# Nanobody mutations against Osmotically-inducible protein Y

The target is Osmotically-inducible protein Y from *Pseudoxanthomonas helianthi*, possibly a single domain of it: MPQKDSEQPLDDSMITTKVKAEMLAAKDVPGTKIEVKTVNGVVSLTGDVRSQAEADRAAEVARKVKGVANVDASGLKVVPDAGEMPKK

The starting nanobody, numbered sequentially along its chain: QVQLVESGGGLVQAGDSLRLSCAASGRNVIFLFMGWFRQAPGKERERVASINDLFDRIDYADSVKGRFTISRDNAKRTLYLQMNTLKPEDTAVYYCAAIDVDPQLYWGQGTQVTVSS

Here is the predicted structure of the unmutated complex.
């Protein structure tokens, strides 16, 4: 259920796709553990990272995607050596 | 709807080559990102190579640059990974991943690659 209705759902969907693809492609970002949601150009990142550096890197990657108005990375949790496999 | 199926893994000697395939089946969707990932026992899944159509870019992990080549045959809906000069460190389960326009993220079941010295 959306907590806030998007006024640009197609643009938000494409932003999510671009950010998710960049998360999976990025060298120092555990993109398989990060969920991406976009509402009115605000990208929310949630999931587990191994360090604050990985969290900062993920936010930076998202910020560089065209159309991103802001990035909310507060949902990223630092979990050193978590070791869990990604879930579908 | 959409299934990704990897093949081409096996047990080989250091220095050998292998070619992995990832065939997409089911509903005919357009993928905007496809990639190969690998996971060795006790390690996190890592990115090996990807084709990112959204940014017209191919990326490789530093550890495989010059040895691995990603490619795709859109007519066959198949992604490939040519792995040359294999090393024991390349031993892992290799996974195919793809993102469509919805977006939906799809993962294959994985194919084991084992490289003995």
């Amino acid at each position: 259920m959306p907590q806030k209705d998007s006024e640009q759902p197609l643009d938000d969907s494409m932003i999510t796709t671009k950010v998710k693809a960049e998360m999976l492609a990025a060298k120092d970002v555990p993109g398989t553990k990060i969920e991406v949601k976009t509402v009115n150009g605000v990208v929310s990142l949630t999931g587990d990272v191994r360090s604050q550096a990985e969290a900062d890197r993920a936010a930076e990657v998202a910020r560089k995607v065209k159309g991103v108005a802001n990035v909310d990375a507060s949902g990223l949790k630092v979990v050193p050596d978590a070791g869990e496999m990604p879930k579908k | 709807q959409v299934q990704l199926v990897e093949s081409g893994g096996g047990l080989v000697q250091a220095g050998d080559s292998l070619r992995l395939s990832c065939a997409a089946s089911g509903r005919n969707v357009i993928f905007l990102f496809m990639g190969w990932f690998r996971q060795a026992p006790g390690k996190e899944r890592e990115r090996v190579a990807s084709i990112n159509d959204l940014f017209d870019r191919i990326d490789y992990a530093d550890s495989v640059k010059g040895r691995f080549t990603i490619s795709r045959d859109n007519a066959k809906r198949t992604l490939y990974l040519q792995m040359n000069t294999l090393k024991p460190e390349d031993t892992a389960v290799y996974y195919c991943a793809a993102i469509d326009v919805d977006p939906q993220l799809y993962w294959g079941q994985g194919t084991q690659v084992t490289v003995s010295s």

All structures and changes in binding here come from computation, not measurement.

## Round 1: Phe55→His

What happens when histidine replaces Phe55 in CDR2 of the starting nanobody, the initial template?

The variant is predicted to bind worse. Phe55 rests against the target's Lys18 and Glu22, whereas the histidine variant cannot be placed reliably. Those side chains' carbon stems may prefer a nonpolar ring.

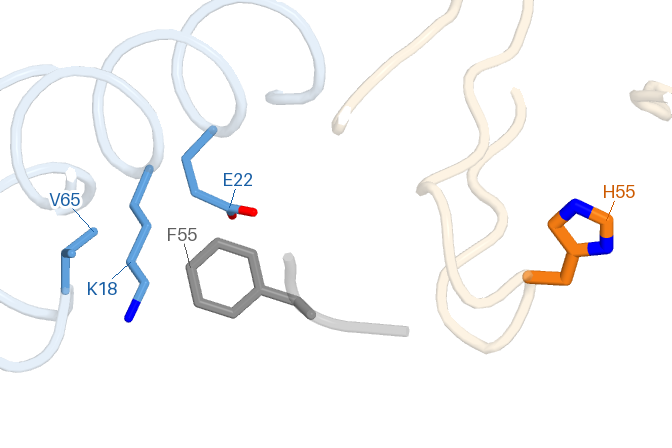
Phe55→His, overlaid on the earlier pose near Lys18, Glu22 and Val65, with the old side chain gray, the new orange and target residues blue. The close-ups each come from a single predicted structure, whose polar contacts are dashed; only those that persist from model to model count as bonds in the text.

## Round 2: Phe33→Leu

How does leucine compare with phenylalanine at CDR1 position 33?

It is inferior by the score. Phe33 covers the target's helical residues Ala21 and Leu24, and with leucine the binding pose is uncertain. This nonpolar patch may need a broader side chain.

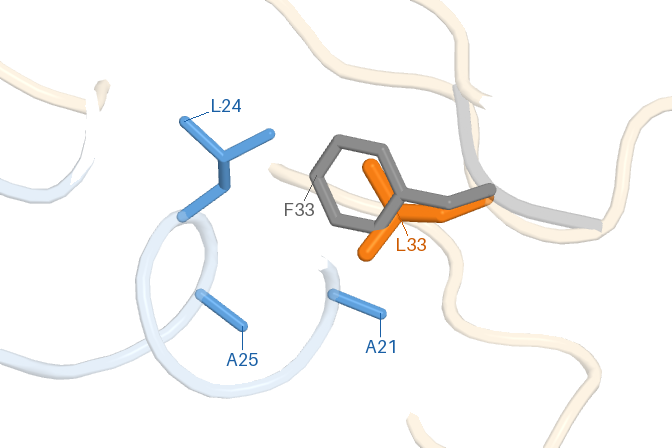
Phe33→Leu beside target Ala21, Leu24 and Ala25.

## Round 3: Ile99→Leu

What comes of swapping CDR3's Ile99 for its isomer?

Leucine is predicted to bind better and enters the template. It keeps isoleucine's contacts with target Lys20 and Ala21 but not Leu24, and the binder's Arg47 leaves target Ala25. Fewer contacts do not explain the gain, though branching farther from the backbone might ease the fit.

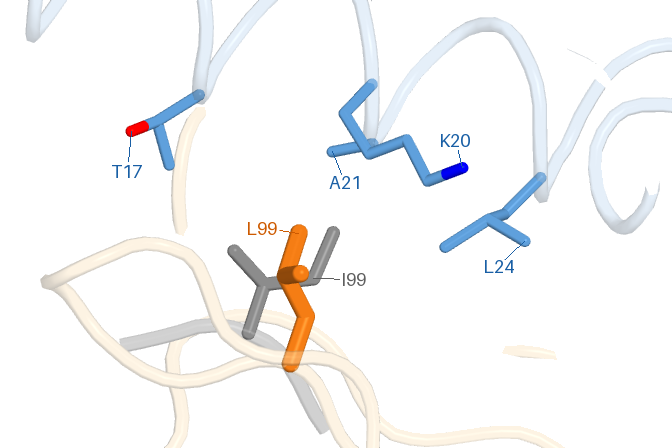
Ile99→Leu with target Thr17, Lys20, Ala21 and Leu24.

## Round 4: Ser50→Ile

What does isoleucine do in place of CDR2's small, polar Ser50?

The score is about level, so serine stays. Both only graze the target's Ala25. Elsewhere, the binder's Arg47 regains Ala25 and Val101 forms a backbone hydrogen bond with target Ser13, without evident benefit.

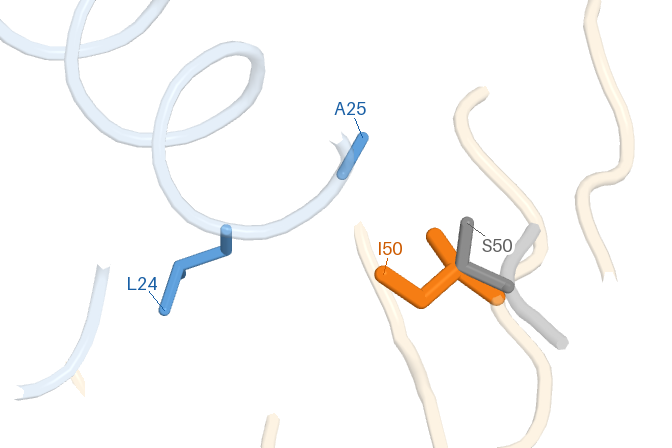
Ser50→Ile near target Leu24 and Ala25.

## Round 5: Ser50→Tyr

And with tyrosine at that position?

Predicted binding is worse. Tyrosine turns serine's glancing touch on target Ala25 into real packing, the binder's Arg47 also reaches Ala25, and Val101 makes a backbone hydrogen bond with target Thr17. These gains leave the result unexplained, although the ring may crowd a site that tolerates isoleucine.

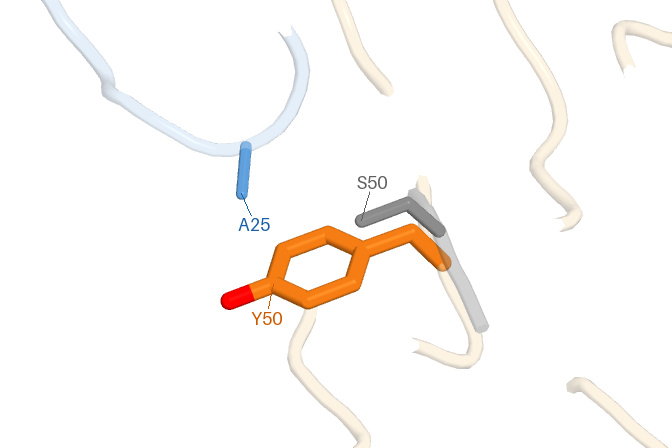
Ser50→Tyr next to target Ala25.

## Round 6: Asn52→Leu

How does the binder fare with leucine for Asn52 in CDR2?

It is predicted to bind about equally well, and asparagine is retained. A hydrogen bond to target Glu22 gives way to packing against Ala21 and Glu22. The binder's Leu32, Arg47 and Leu99 gain contacts while Phe37, Leu54 and Phe55 lose some, so the exchanges may cancel.

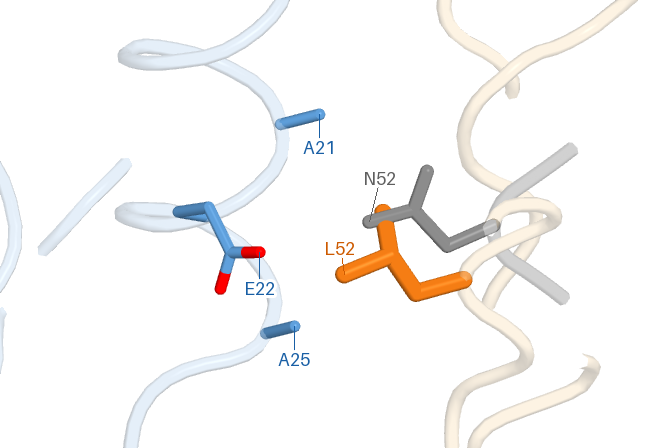
Asn52→Leu with target Ala21, Glu22 and Ala25.

## Round 7: Phe33→Met

What follows from putting flexible methionine at binder position 33?

This variant is inferior by the score. Methionine meets target Ala21, Leu24 and Ala25, just as the template's phenylalanine does. Together with the leucine result, that suggests a flat, rigid ring matters beyond simply reaching these residues.

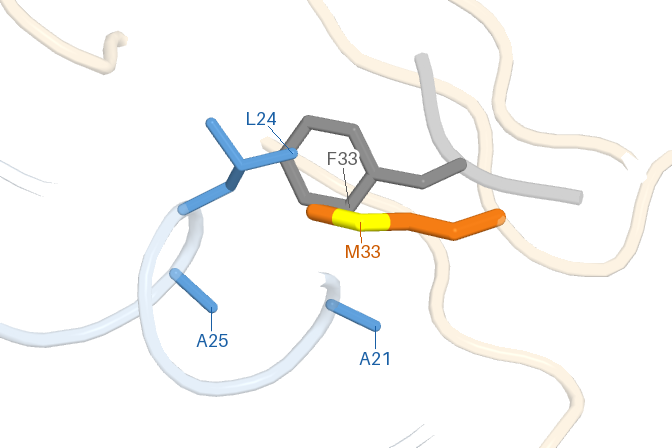
Phe33→Met against target Ala21, Leu24 and Ala25.

## Round 8: Arg57→Leu

What is the effect of leucine replacing CDR2's Arg57?

The binder is predicted to bind far worse. Arginine forms a salt bridge with the target's Glu22, which leucine cannot do, and no dependable pose emerges. The charge pair probably helps anchor the loop.

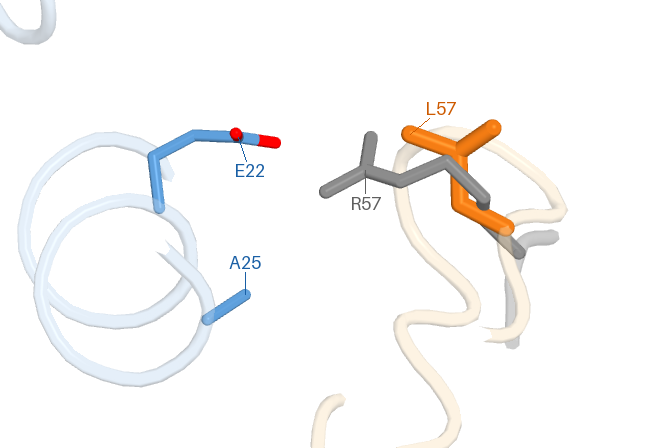
Arg57→Leu near target Glu22 and Ala25.

## Round 9: Arg57→His

How does histidine perform there?

It is inferior to arginine by the score. Shorter and mostly neutral, it loses the bridge to target Glu22 and holds no lasting contact. The binder's Leu54 also leaves target Thr17, and new contacts from Arg47 and Val101 apparently cannot compensate.

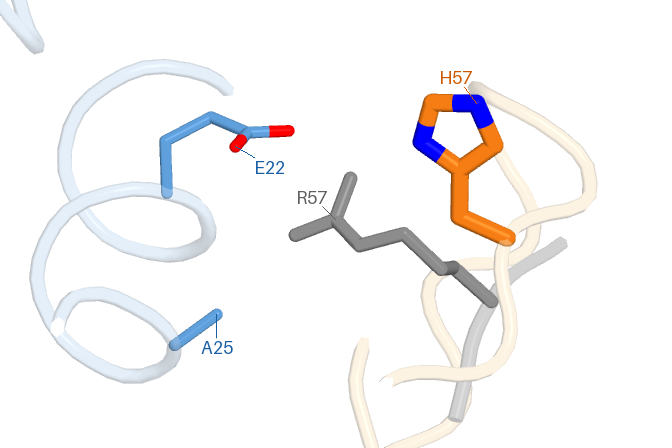
Arg57→His near target Glu22 and Ala25.

## Round 10: Leu105→Asn

What does a polar amide do at CDR3's Leu105?

Asparagine is predicted to bind worse. Leucine nestles against the target's Leu24, while asparagine only brushes Lys20 and Leu24. It is similar in size but probably a poor partner for a hydrocarbon surface.

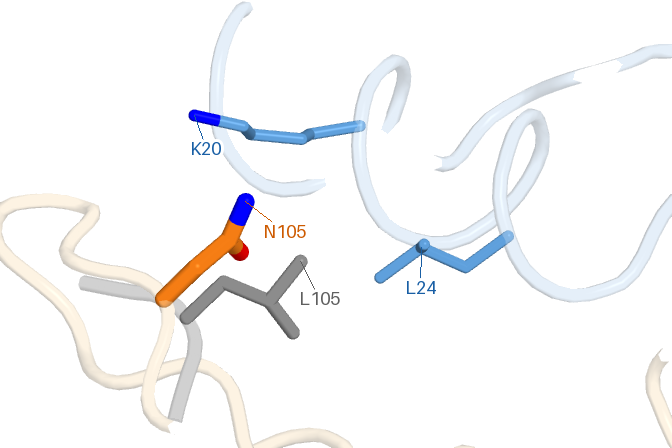
Leu105→Asn beside target Lys20 and Leu24.

## Round 11: Arg57→Met

Where does methionine stand relative to the binder's Arg57?

By the score, it is inferior. It is long but uncharged, and the bridge to target Glu22 vanishes with no stable contact in its place, though the binder's Arg47 and Val101 gain contacts. All three replacements point to positive charge, but the contacts do not show why leucine costs most.

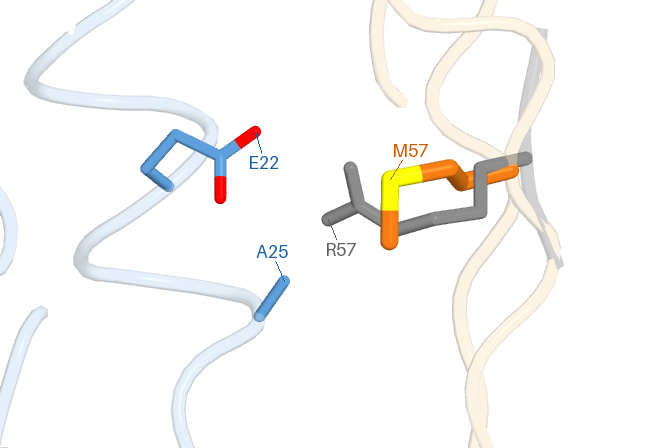
Arg57→Met near target Glu22 and Ala25.

## Round 12: Leu105→Phe

What if binder position 105 carries an aromatic ring?

The prediction is for worse binding. Phenylalanine lies against target Leu24 as leucine does, so the contacts offer no explanation. Considered alongside asparagine, it suggests that both shape and nonpolar character count here.

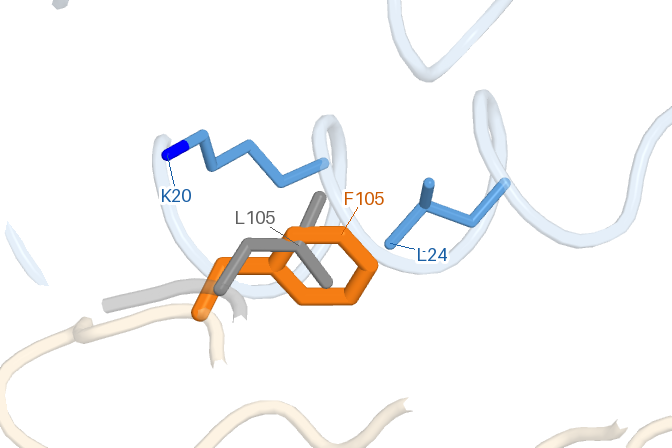
Leu105→Phe beside target Lys20 and Leu24.

## Round 13: Leu54→Tyr

How does tyrosine compare with Leu54 in CDR2?

It is superior by the score and joins Leu99 in the template. Tyrosine preserves leucine's packing on target Thr17 and Lys18 and extends to Ala21. The ring spans a full helical turn, plausibly burying more surface.

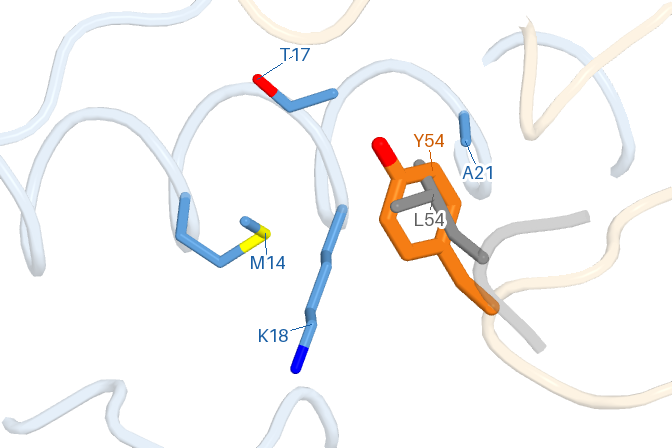
Leu54→Tyr with target Met14, Thr17, Lys18 and Ala21.

## Round 14: Pro103→Gly

What happens when CDR3's rigid Pro103 becomes glycine?

Predicted binding is essentially unchanged, and proline remains. Packing against target Thr16 and Thr17 is traded for backbone hydrogen bonds with Thr17 and Lys20. These may offset the lost packing and added flexibility.

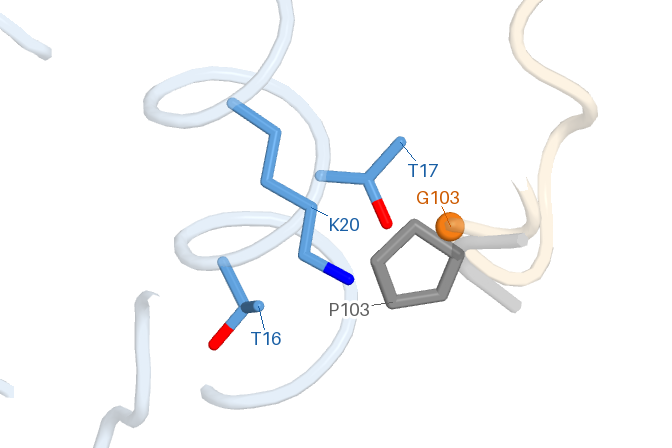
Pro103→Gly near target Thr16, Thr17 and Lys20.

## Round 15: Val101→Asp

What does a negative charge do at CDR3's Val101?

Aspartate is predicted to bind better, and the template adopts it. Valine has a backbone hydrogen bond with target Thr17, whereas aspartate merely skims Ser13 and Thr17. The contacts do not account for the gain; an effect on loop shape is one possibility.

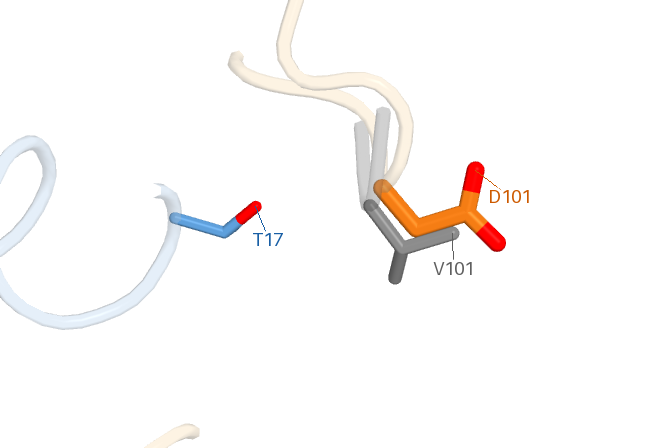
Val101→Asp next to target Thr17.

## Round 16: Asn52→Asp

How does aspartate fare at binder position 52?

It is far inferior by the score. Asparagine's hydrogen bond to target Glu22 becomes a close encounter between negative charges, and the binder's Tyr54 loses target Thr17 and Ala21. The binder's Glu44 does move away from the like-charged target Asp81. Since neutral leucine is tolerated, repulsion from Glu22 is a likelier cause than the missing bond.

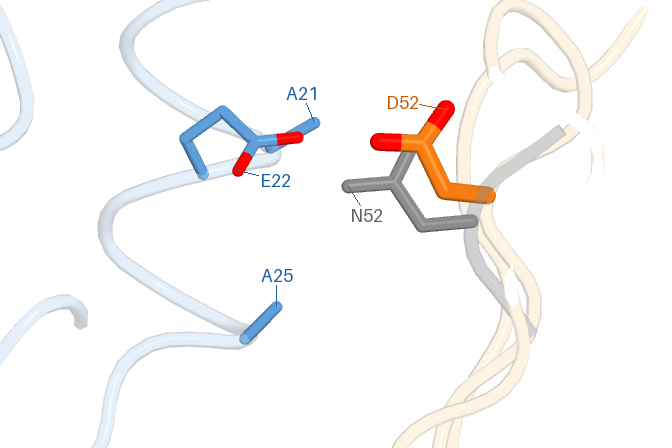
Asn52→Asp with target Ala21, Glu22 and Ala25.

## Round 17: Asn28→Leu

What results from making CDR1's Asn28 a leucine?

The score hardly moves, and the template keeps asparagine. Neither residue touches the target consistently, so the change in polarity probably has little to act on.

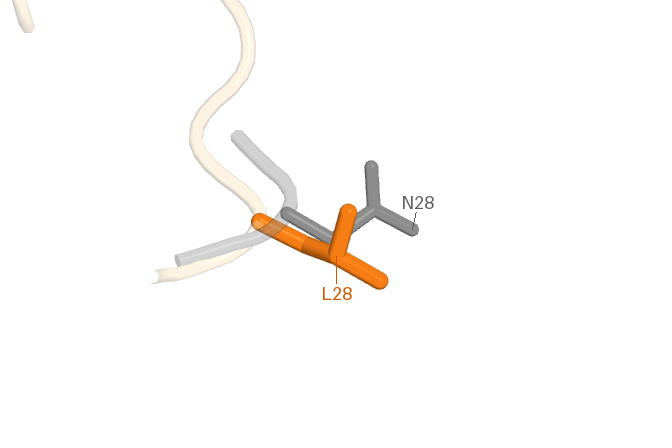
Asn28→Leu, with no target residue near enough to draw.

## Round 18: Tyr54→Ser

What if the binder's Tyr54 becomes serine, another hydroxyl-bearing residue?

It is predicted to bind worse. Packing across target Thr17, Lys18 and Ala21 shrinks to a light touch on Lys18, which the binder's Phe55 also loses. The binder's Leu32 picks up Thr17 and Glu44 leaves target Asp81, apparently without making up the deficit. Serine, leucine and tyrosine together suggest that coverage matters more than a hydroxyl.

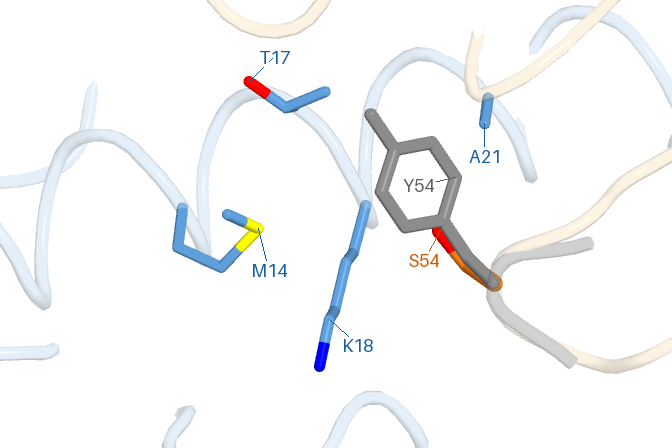
Tyr54→Ser with target Met14, Thr17, Lys18 and Ala21.

## The resulting design

The best design carries Ile99→Leu, Leu54→Tyr and Val101→Asp: QVQLVESGGGLVQAGDSLRLSCAASGRNVIFLFMGWFRQAPGKERERVASINDYFDRIDYADSVKGRFTISRDNAKRTLYLQMNTLKPEDTAVYYCAALDDDPQLYWGQGTQVTVSS

It is predicted to bind far better than the starting nanobody, with moderate confidence in the modelled interface.

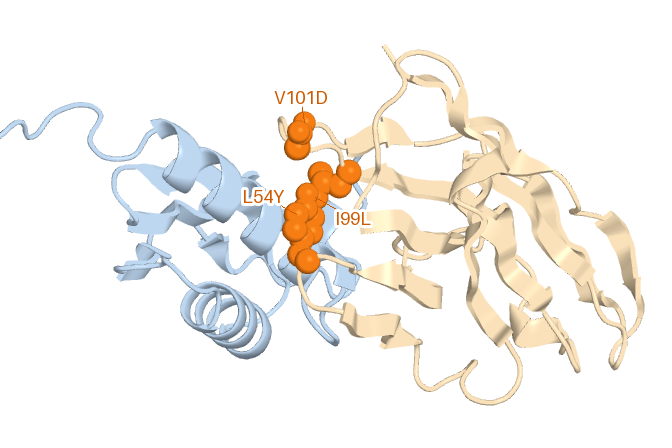
The whole final complex, with the target pale blue, the binder pale orange and the mutated side chains as orange spheres.

## What this target wants

The predictions favor close nonpolar coverage of the target helix from Thr17 to Ala25. On the binder, that means aromatic rings at Phe33, Tyr54 and Phe55, with leucines at 99 and 105. Target Glu22 is best served by positively charged Arg57 and a neutral residue at 52. Binder Asp101 is also favored, for unclear reasons.

Framework residues complete the modelled interface, though none is mutated here: binder Glu44 and Asp62 pair with target Lys33 and Lys27, while Phe37 and Trp107 rest on Thr32. Binder positions 28 and 103 tolerate the substitutions tried.

The predictions argue most strongly against negative charge at binder position 52 and against giving up Arg57. They also disfavor leucine or methionine at 33, tyrosine at 50, serine at 54, histidine at 55, and asparagine or phenylalanine at 105.